The surface this antibody covers is a largely helical patch on a BlaI/MecI/CopY family transcriptional regulator from Haliscomenobacter sp., where basic and polar side chains lie among hydrophobic ones. All structures and changes in binding described here are computed; none has been measured.

The target sequence: MKNLPSPHNEGSTPTKSELEILHVLWQFGPSTVRTVNERLNEQREVNYSSTLKLMQLMEIKGLLQRDTNDRSHVYRPAENPEKVQTQVVNGLRDLAFGGSTSRLVMRALGDGSATPDELEEIKRLIEKMQKKG

The starting antibody Fv: VH: DVQLQESGPSLVKPSQTLSLTCSVTGDSITRDDWSWIRKFPGNRLEYMGYVLYDGIIFYNPSLKSRISITRDTSKNQYYLDLNSVTTEDTATYYCANNTDLYWGQGTLVTVSA VL: DIVLTQSPATLSVTPGNSVSLSCRASQSVDALFHWYQQKSHESPRLLIKYASIRVSGIPSRFSGSGSGTDFTLSINSVETEDFGMYFCQQAFSDPYTFGGGTKLEIK

Folding the sequences together gives this model.
């Protein structure tokens, strides 16, 4: 069985850098390229030109939308975060966990990073899903 | 469609300033970012710098002490000044936009005594 | 600076055959990567932007692939008008850089 990611994995799943940009926009709302770049630089050094070109590519790919009337380089996400997060989780499950939701969840919970409140929240979600059947 | 045309002298003496103009038609220069690129004899290309739509500029560090890029939005033009040139600055100089990556026709500048 | 290494330096091909041109980056540039064609006495012409997106007006025999560090330009069934220089460019990190070029010539 091949453990390497497929190079033709459709490109519908955002890359790590694209997810970082989406996270900024989901958290802070529609933003200019400069504002996004400043937020990224809080965590690591990122050239302005790289952020600009990546956001332009993301618009071409349909991950971002731009204000066409203003041409101000203000961007917003094209999709809500839940849809993108589902795509990322599904991709990871298939690629790294052989399609097993339970293995993915066990690894995510097994490192001990979840708080007691989070575990209770997860427990309630599981109970709700079992009643729906 | 955006069109770009370089203009300026074809011969510059060493130690002088090389000054070029890029004239842009078909769109406003405030709507894109604009670059200067040069091609040396022997087919080596060098990205010299660019000016963003809002006026922020990047210069290639190899040229930072000698290069200046400016623009005049009322004329829809942007400019390259390269100070203290030597024969190593002999090249074909191009202007380009960053969104569509359209390049101008290019202008050969020879630095010679 | 990110170094782009193009190979081969010269590629001789009989029209009708297919070729692939390679460009390798010294570090990942994601898909912020472009291919240009330059014929004698002409300006560079953009063929493929962002690694794989063919520019409007470019024949379908041209295609690009790759991401990260390894990029390929493919020309299926080379035509006589395709001979000339091909350059890759990264647009990931300042300063943007170009490869040294591949000359495509008639065999």
């Amino acid at each position: 069985m091949k453990n390497l990611p497929s190079p033709h994995n459709e490109g519908s799943t955002p890359t790590k850098s694209e997810l970082e940009i989406l996270h900024v926009l989901w958290q802070f709302g529609p933003s200019t390229v400069r504002t996004v770049n400043e937020r990224l630089n809080e965590q690591r050094e990122v050239n302005y030109s790289s952020t600009l070109k990546l956001m332009q590519l993301m618009e071409i790919k349909g991950l971002l939308q731009r204000d066409t009337n203003d041409r101000s380089h203000v961007y917003r996400p094209a999709e809500n975060p839940e849809k993108v997060q589902t795509q990322v989780v599904n991709g990871l499950r298939d690629l790294a966990f052989g399609g097993s939701t339970s293995r993915l969840v066990m690894r995510a919970l097994g490192d001990g990073s979840a708080t007691p409140d989070e575990l209770e929240e997860i427990k309630r979600l599981i109970e709700k899903m079992q009643k729906k059947g | 469609d955006v069109q770009l045309q370089e203009s300026g002298p074809s011969l510059v003496k060493p130690s002088q300033t090389l000054s070029l103009t890029c004239s842009v038609t078909g769109d406003s220069i405030t709507r894109d970012d604009w670059s200067w690129i040069r091609k040396f004899p022997g087919n080596r290309l060098e990205y010299m710098g660019y000016v963003l739509y809002d006026g922020i500029i990047f210069y290639n560090p190899s040229l930072k002490s000698r290069i200046s890029i400016t623009r005049d939005t009322s004329k829809n033009q942007y400019y390259l000044d390269l100070n203290s040139v030597t024969t190593e600055d002999t090249a074909t100089y191009y202007c380009a936009n960053n969104t569509d990556l359209y390049w101008g026709q290019g202008t050969l500048v020879t630095v010679s005594a | 600076d990110i170094v782009l290494t193009q190979s081969p330096a010269t590629l001789s091909v009989t029209p009708g055959n297919s070729v692939s041109l390679s460009c390798r980056a010294s570090q990942s540039v994601d898909a912020l990567f472009h291919w240009y064609q330059q014929k004698s006495h002409e300006s560079p012409r953009l063929l493929i932007k962002y690694a794989s997106i063919r520019v409007s007006g470019i024949p379908s025999r041209f295609s690009g692939s790759g991401s990260g560090t390894d990029f390929t330009l493919s020309i299926n069934s080379v035509e006589t008008e395709d001979f000339g220089m091909y350059f890759c460019q990264q647009a990931f990190s300042d300063p943007y850089t170009f490869g040294g070029g591949t000359k495509l010539e008639i065999k």

Numbering runs sequentially along each chain. Antibody residues are marked heavy or light, and all others belong to the target. At the outset, the heavy chain meets Arg34, Tyr48 and His73, while the light chain covers Ser49, Lys53, Leu57 and Ile60. Each step mutates the reference, the best design so far.

## Step 1: Heavy 50 and 99, light 53

Changing heavy tyrosine 50 to phenylalanine, heavy threonine 99 to isoleucine and light isoleucine 53 to threonine gives a predicted loss. Heavy Tyr50 only grazes Ser49, light Ile53 grazes Ile60, and heavy Thr99 has no lasting contact. The variant cannot be placed reliably on the target, which such marginal contacts do not explain. The starting design remains the reference.

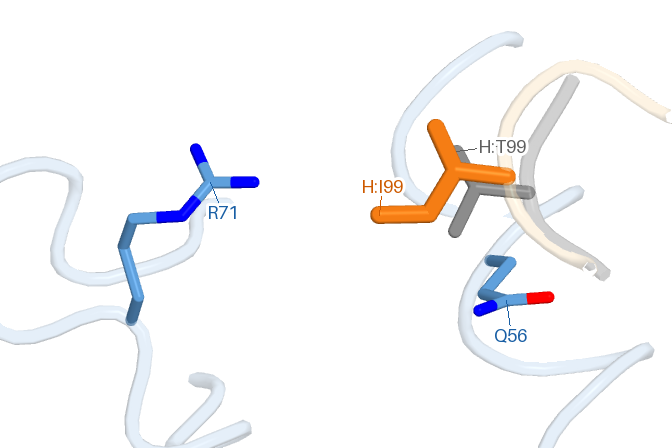
Heavy threonine 99 to isoleucine, overlaid on the earlier pose near Gln56 and Arg71, with the old side chain gray, the new one orange and target residues blue. Each close-up shows one of several predicted models, with close polar atoms joined by dashes; some don't hold up in repeat predictions, and the text doesn't count them.

## Step 2: Heavy 99

With heavy threonine 99 to aspartate, in CDR-H3, the design outperforms the reference in silico. The new side chain just reaches Lys53 and Gln56, and its charge may suit the lysine. Elsewhere, heavy Asp33 hydrogen-bonds to Tyr48 and heavy Tyr50 packs against it. Heavy Arg31 loses an unfavorable approach to Arg71 and gains a backbone hydrogen bond to His73. The benefit may therefore be partly indirect. This variant becomes the reference.

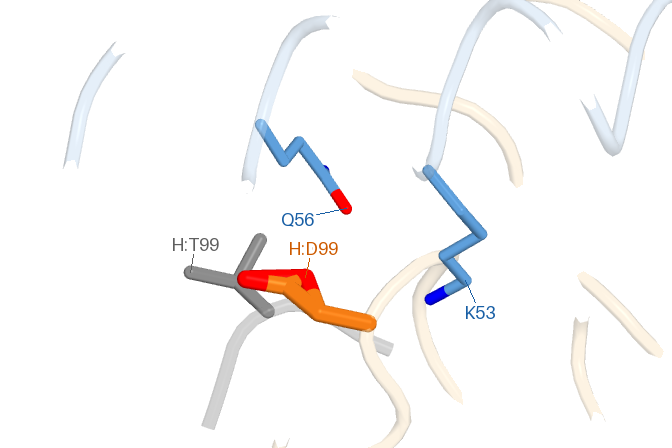
Heavy threonine 99 to aspartate, with Lys53 and Gln56.

## Step 3: Heavy 50 and 54

Heavy tyrosine 50 to phenylalanine, paired with heavy aspartate 54 to glycine, is predicted to bind far worse. In the reference, these CDR-H2 residues pack against Tyr48 and form a salt bridge with Arg34, respectively. Phenylalanine keeps the ring, but glycine removes the charged partner altogether. No dependable pose emerges, and the pair is discarded without separating their effects.

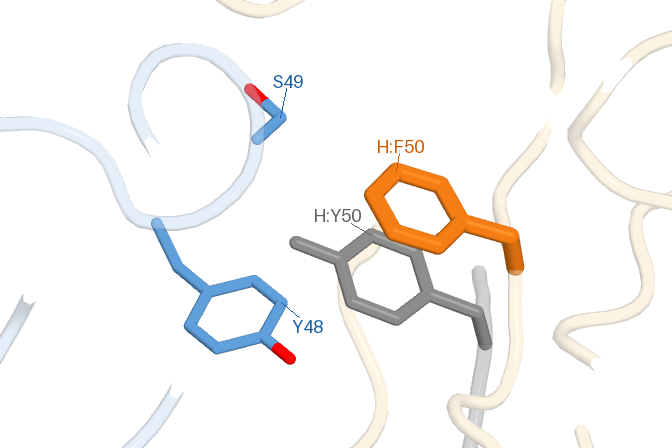
Heavy tyrosine 50 to phenylalanine, with Tyr48 and Ser49.

## Step 4: Heavy 33 and 54

A large predicted loss follows heavy aspartate 33 to asparagine and heavy aspartate 54 to glutamine. The original carboxylates hydrogen-bond to Tyr48 and pair with Arg34, respectively. Amides can still make hydrogen bonds but not salt bridges, so lost charge is a plausible cause. The variant's placement is uncertain, and both aspartates stay.

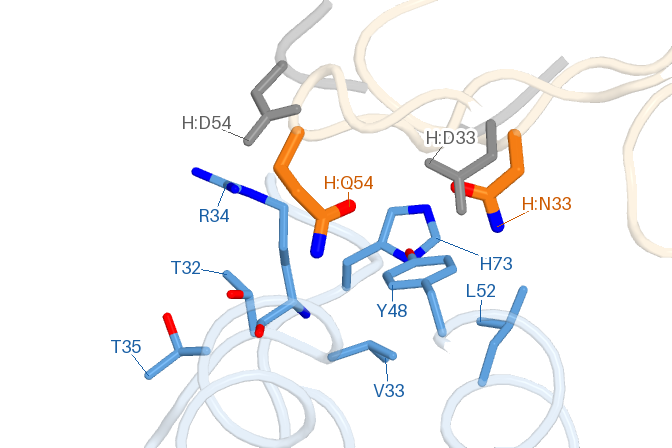
Heavy aspartate 54 to glutamine and aspartate 33 to asparagine, overlaid on the earlier pose near Arg34, Tyr48, Leu52 and His73.

## Step 5: Heavy 32 and light 32

Together, heavy aspartate 32 to serine and light leucine 32 to tyrosine are expected to reduce affinity sharply. Heavy Asp32 only skims His73, whereas light Leu32, in CDR-L1, rests against Lys53. A bulkier ring might crowd the lysine, but without a reliable pose either mutation could be responsible. Neither is kept.

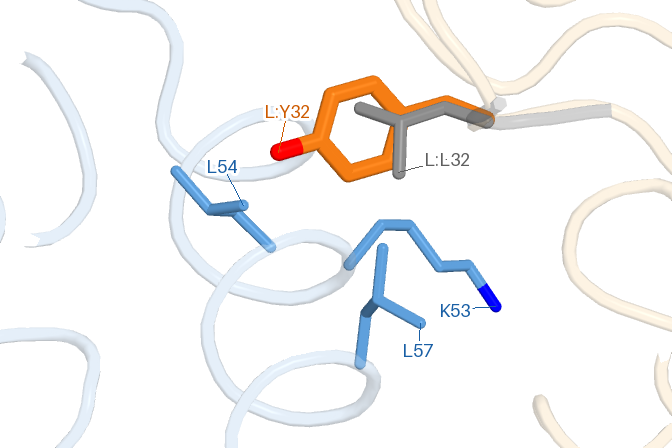
Light leucine 32 to tyrosine, overlaid on the earlier pose near Lys53, Leu54 and Leu57.

## Step 6: Heavy 32 and 50, light 93

The combination of heavy aspartate 32 to glutamate, heavy tyrosine 50 to glycine and light serine 93 to glycine underperforms by a wide margin in silico. It removes the ring lying against Tyr48 and alters faint contacts with His73 (heavy 32) and with Asn47 and Ser50 (light 93). The glycines may also loosen their loops. The model settles on no clear pose, and the reference stands.

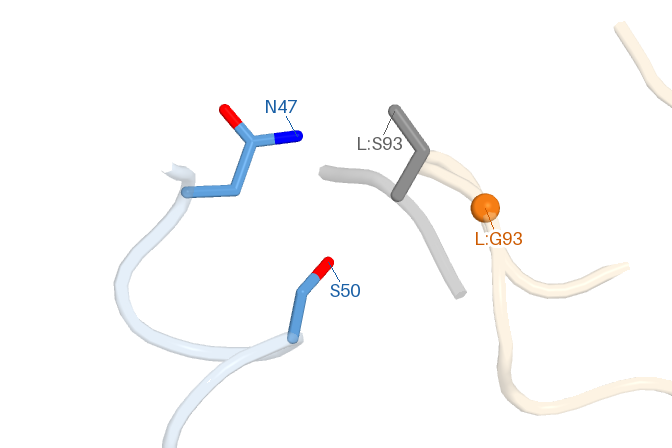
Light serine 93 to glycine, with Asn47 and Ser50.

## Step 7: Heavy 54

On its own, heavy aspartate 54 to glycine produces a large predicted loss. Glycine can neither pack against Arg34 nor balance its charge, and the complex is no longer modelled with confidence. This mutation alone is enough to account for step 3, and it suggests that the salt bridge anchors the heavy chain. The aspartate is retained.

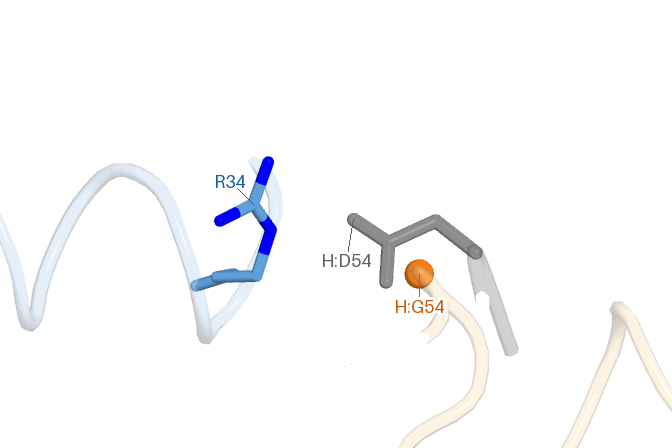
Heavy aspartate 54 to glycine, overlaid on the earlier pose beside Arg34.

## Step 8: Heavy 32 and 99

Changing heavy aspartate 32 to tyrosine and heavy aspartate 99 to serine is predicted to make binding much worse. These residues only brush His73 and the Lys53–Gln56 region, respectively, yet the variant has no trustworthy pose. Losing negative charge opposite a basic surface may matter more than those contacts suggest. Both mutations are dropped.

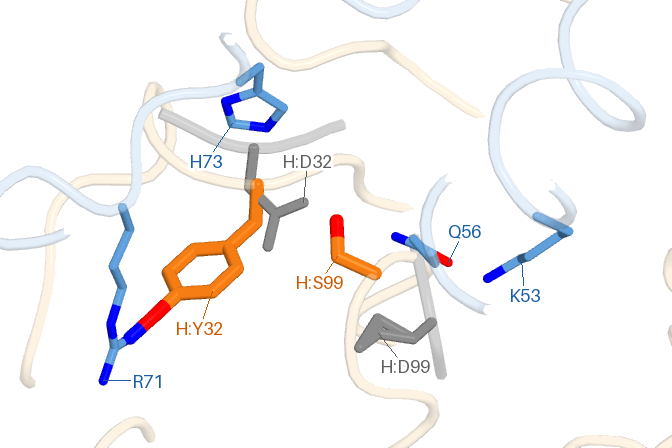
Heavy aspartate 99 to serine and aspartate 32 to tyrosine, with Lys53, Gln56, Arg71 and His73.

## Step 9: Light 91 and 95

Light alanine 91 to aspartate and light proline 95 to valine, both in CDR-L3, yield a predicted gain. Alanine simply packs against Lys53; aspartate preserves that contact, adding a salt bridge to the lysine and a backbone hydrogen bond to Ser49. Light 95 has no persistent contact before or after, though replacing proline could help the loop adjust.

Nearby, the backbone of light Phe92 now bonds to Asn47 and Ser50, and light Leu32 reaches Ser50. Heavy Asp33 and Tyr50 lose their interactions with Tyr48, as does heavy Leu52 with Arg34. The new salt bridge is an attractive explanation, but it is not isolated. Both mutations enter the reference.

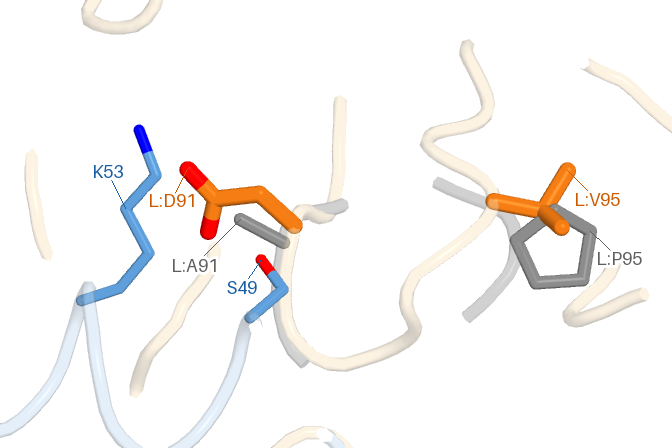
Light alanine 91 to aspartate and proline 95 to valine, with Ser49 and Lys53.

## Step 10: Heavy 33 and 53, light 92

A variant with heavy aspartate 33 to isoleucine, heavy tyrosine 53 to aspartate and light phenylalanine 92 to tryptophan underperforms in silico. Heavy Ile33 gains packing against the target's Leu52, but heavy Asp53 only grazes His73, where tyrosine packed. Light Trp92 still lies against Ser50, without the backbone bonds to Asn47 and Ser50. Heavy Ile56 loses Arg34, while heavy Phe58 and light Asp94 lose their hold on Tyr48. These scattered losses seem to outweigh the added packing, and the reference is unchanged.

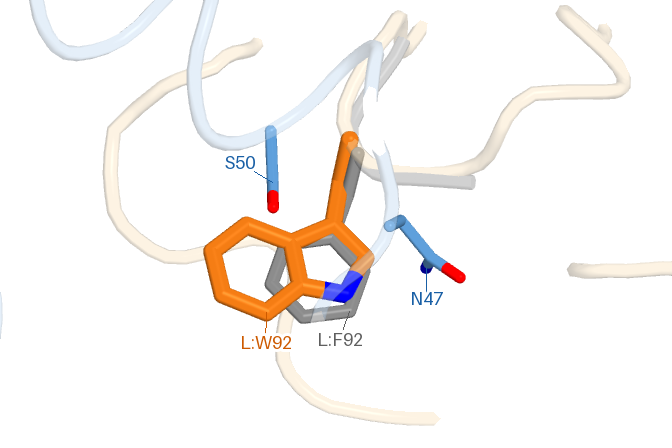
Light phenylalanine 92 to tryptophan, with Asn47 and Ser50.

## Step 11: Heavy 54, 56 and 58

Mutating heavy aspartate 54 to glutamate, isoleucine 56 to threonine and phenylalanine 58 to glutamate is expected to reduce affinity greatly. The salt bridge to Arg34 survives, and heavy Thr56 replaces packing on that arginine with a hydrogen bond. Heavy Glu58, however, abandons the phenylalanine's contact with Tyr48. The salt bridge is apparently not sufficient, and the hydrophobic cover around it may matter too. None is carried forward.

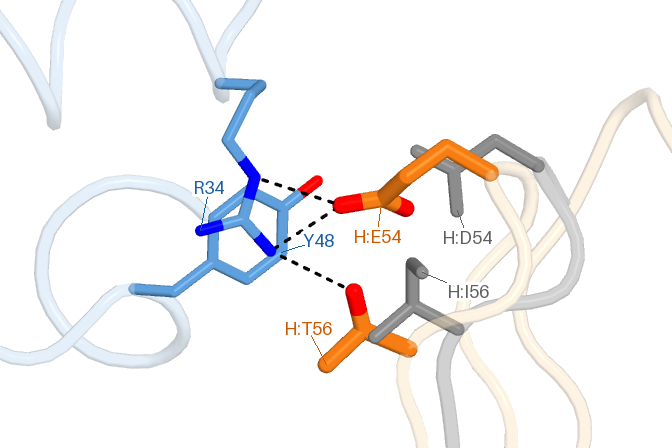
Heavy aspartate 54 to glutamate and isoleucine 56 to threonine, with Arg34 and Tyr48.

## Step 12: Light 50 and 94

Light tyrosine 50 to glutamate with light aspartate 94 to threonine brings a large predicted loss. The CDR-L2 tyrosine lies across Lys53, Leu57 and Ile60 and hydrogen-bonds to the Lys53 backbone, while the aspartate bonds to the backbone of Tyr48 and Ser49. The variant adopts a different pose, with light Glu50 pairing with Arg34 and light Thr94 against Lys53. That salt bridge evidently does not compensate, and the reference holds.

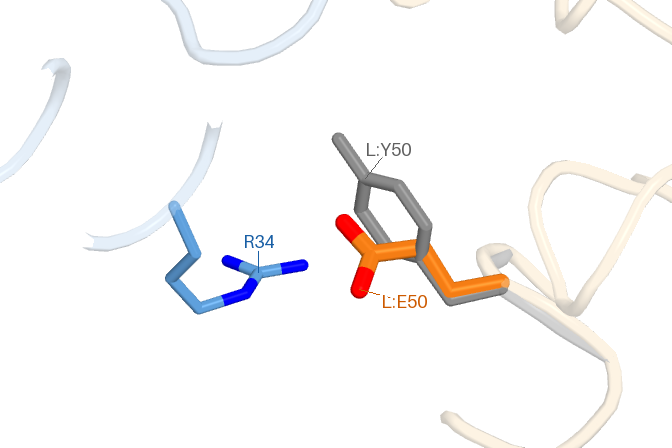
Light tyrosine 50 to glutamate, with the old binder overlaid on the new pose beside Arg34.

## Step 13: Light 50

Light tyrosine 50 to arginine, alone, is predicted to bind far worse. The ring covering Lys53, Leu57 and Ile60 gives way to a flexible, positive side chain, and no convincing pose remains. Since both charges have now fared poorly here, this largely nonpolar patch probably favors a neutral aromatic partner. Tyrosine stays.

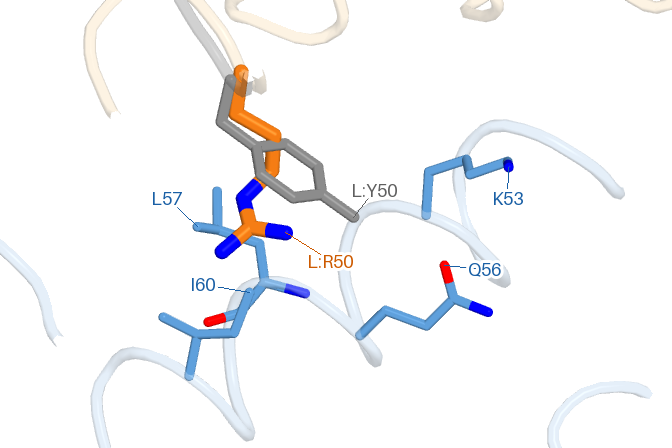
Light tyrosine 50 to arginine, overlaid on the earlier pose near Lys53, Gln56, Leu57 and Ile60.

## Step 14: Heavy 53, light 30 and 96

Heavy tyrosine 53 to aspartate, light aspartate 30 to glutamate and light tyrosine 96 to histidine are together expected to enhance affinity. Heavy Asp53 exchanges packing on His73 for a hydrogen bond. The longer light Glu30 bonds to Ser17, where aspartate had no regular partner. Light His96 keeps the hydrogen bond to Ser49, though not the packing, and the backbone bond to Asn47 passes from light Phe92 to light Asp94.

Heavy Asp53 also appeared in the predicted loss of step 10, so context seems to matter, and no single mutation can be credited. All three join the reference.

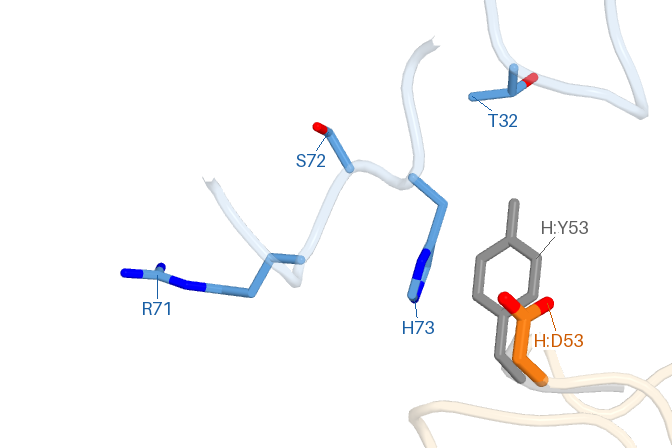
Heavy tyrosine 53 to aspartate, with Thr32, Arg71, Ser72 and His73.

## Step 15: Heavy 31

Heavy arginine 31 to glutamate leaves predicted binding about the same. In CDR-H1, the arginine only brushes His73; glutamate hydrogen-bonds to Ser72 and makes a backbone bond to His73. Such peripheral bonds may do little more than replace bonds to water. The reference keeps arginine.

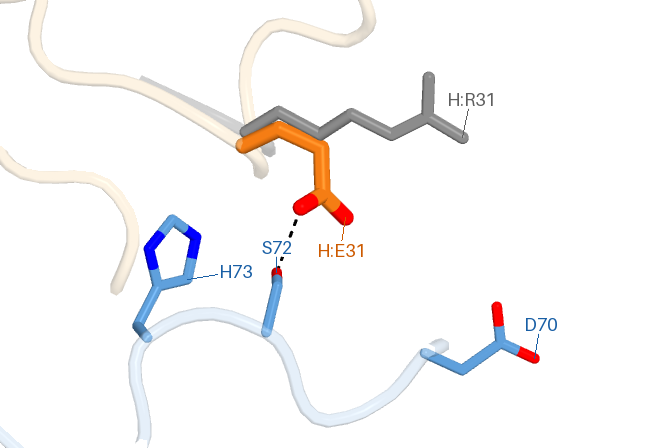
Heavy arginine 31 to glutamate, with Asp70, Ser72 and His73.

## Step 16: Heavy 53

The mutation of heavy aspartate 53 to isoleucine performs on a par with the reference in silico. Nonpolar packing on His73 replaces the hydrogen bond, apparently an even trade. This suggests that the gain in step 14 did not depend on that particular bond. Aspartate is retained.

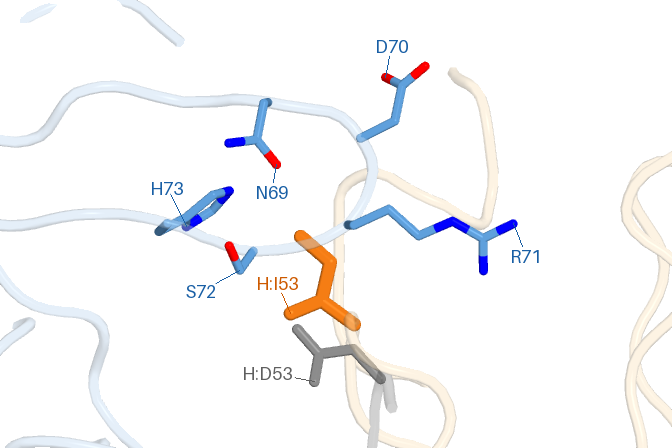
Heavy aspartate 53 to isoleucine, with the target segment from Asn69 to His73.

## Step 17: Light 92

For light phenylalanine 92 to threonine, the result is a predicted loss. The backbone-to-backbone bond with Ser50 persists, but the packing and another hydrogen bond to that serine disappear. Threonine's backbone bonds to Asn47, while light Asp94 loses its bond and packing there. With tryptophan also unfavorable, albeit alongside other mutations, phenylalanine may be the size that best seats this loop. It stays.

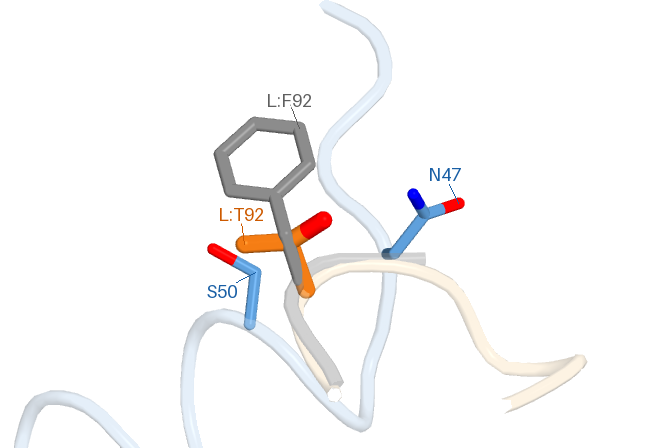
Light phenylalanine 92 to threonine, with Asn47 and Ser50.

## What the target asks of a binder

The best design is the reference from step 14, which is predicted to bind far better than the start and has a confidently modelled interface. It carries heavy Asp53 and Asp99 with light Glu30, Asp91, Val95 and His96.

Its sequence: VH: DVQLQESGPSLVKPSQTLSLTCSVTGDSITRDDWSWIRKFPGNRLEYMGYVLDDGIIFYNPSLKSRISITRDTSKNQYYLDLNSVTTEDTATYYCANNDDLYWGQGTLVTVSA VL: DIVLTQSPATLSVTPGNSVSLSCRASQSVEALFHWYQQKSHESPRLLIKYASIRVSGIPSRFSGSGSGTDFTLSINSVETEDFGMYFCQQDFSDVHTFGGGTKLEIK

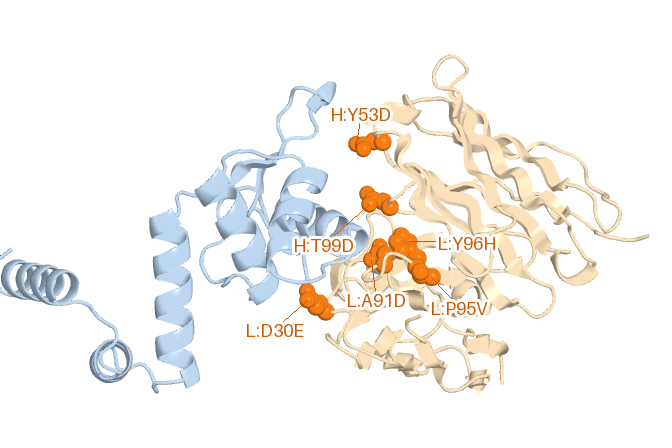
The whole final complex, with the target pale blue, the binder pale orange and side chains that differ from the start as orange spheres.

The predictions favor acidic side chains facing the target's positive charges: heavy Asp54 at Arg34, light Asp91 at Lys53 and heavy Asp99 nearby. They favor hydrophobic support around these pairs, with heavy Ile56 on Arg34, heavy Leu52 and Phe58 on Tyr48, light Leu32 on Lys53, and especially light Tyr50 across Lys53, Leu57 and Ile60. Along the stretch from Asn47 to Ser50, the preferred arrangement is a hydrogen-bonded CDR-L3 with light Phe92, Asp94 and His96, while light Glu30 reaches Ser17. Heavy 31 and 53, near His73, tolerate quite different chemistry.

The computed outcomes argue against removing the carboxylate at heavy 54, placing a charge at light 50 or shrinking light 92. With less certainty, since they were tested only in combinations, they also discourage replacing heavy Asp32 or making heavy 56 and 58 polar. An extra polar bond is not expected to repay the loss of central packing.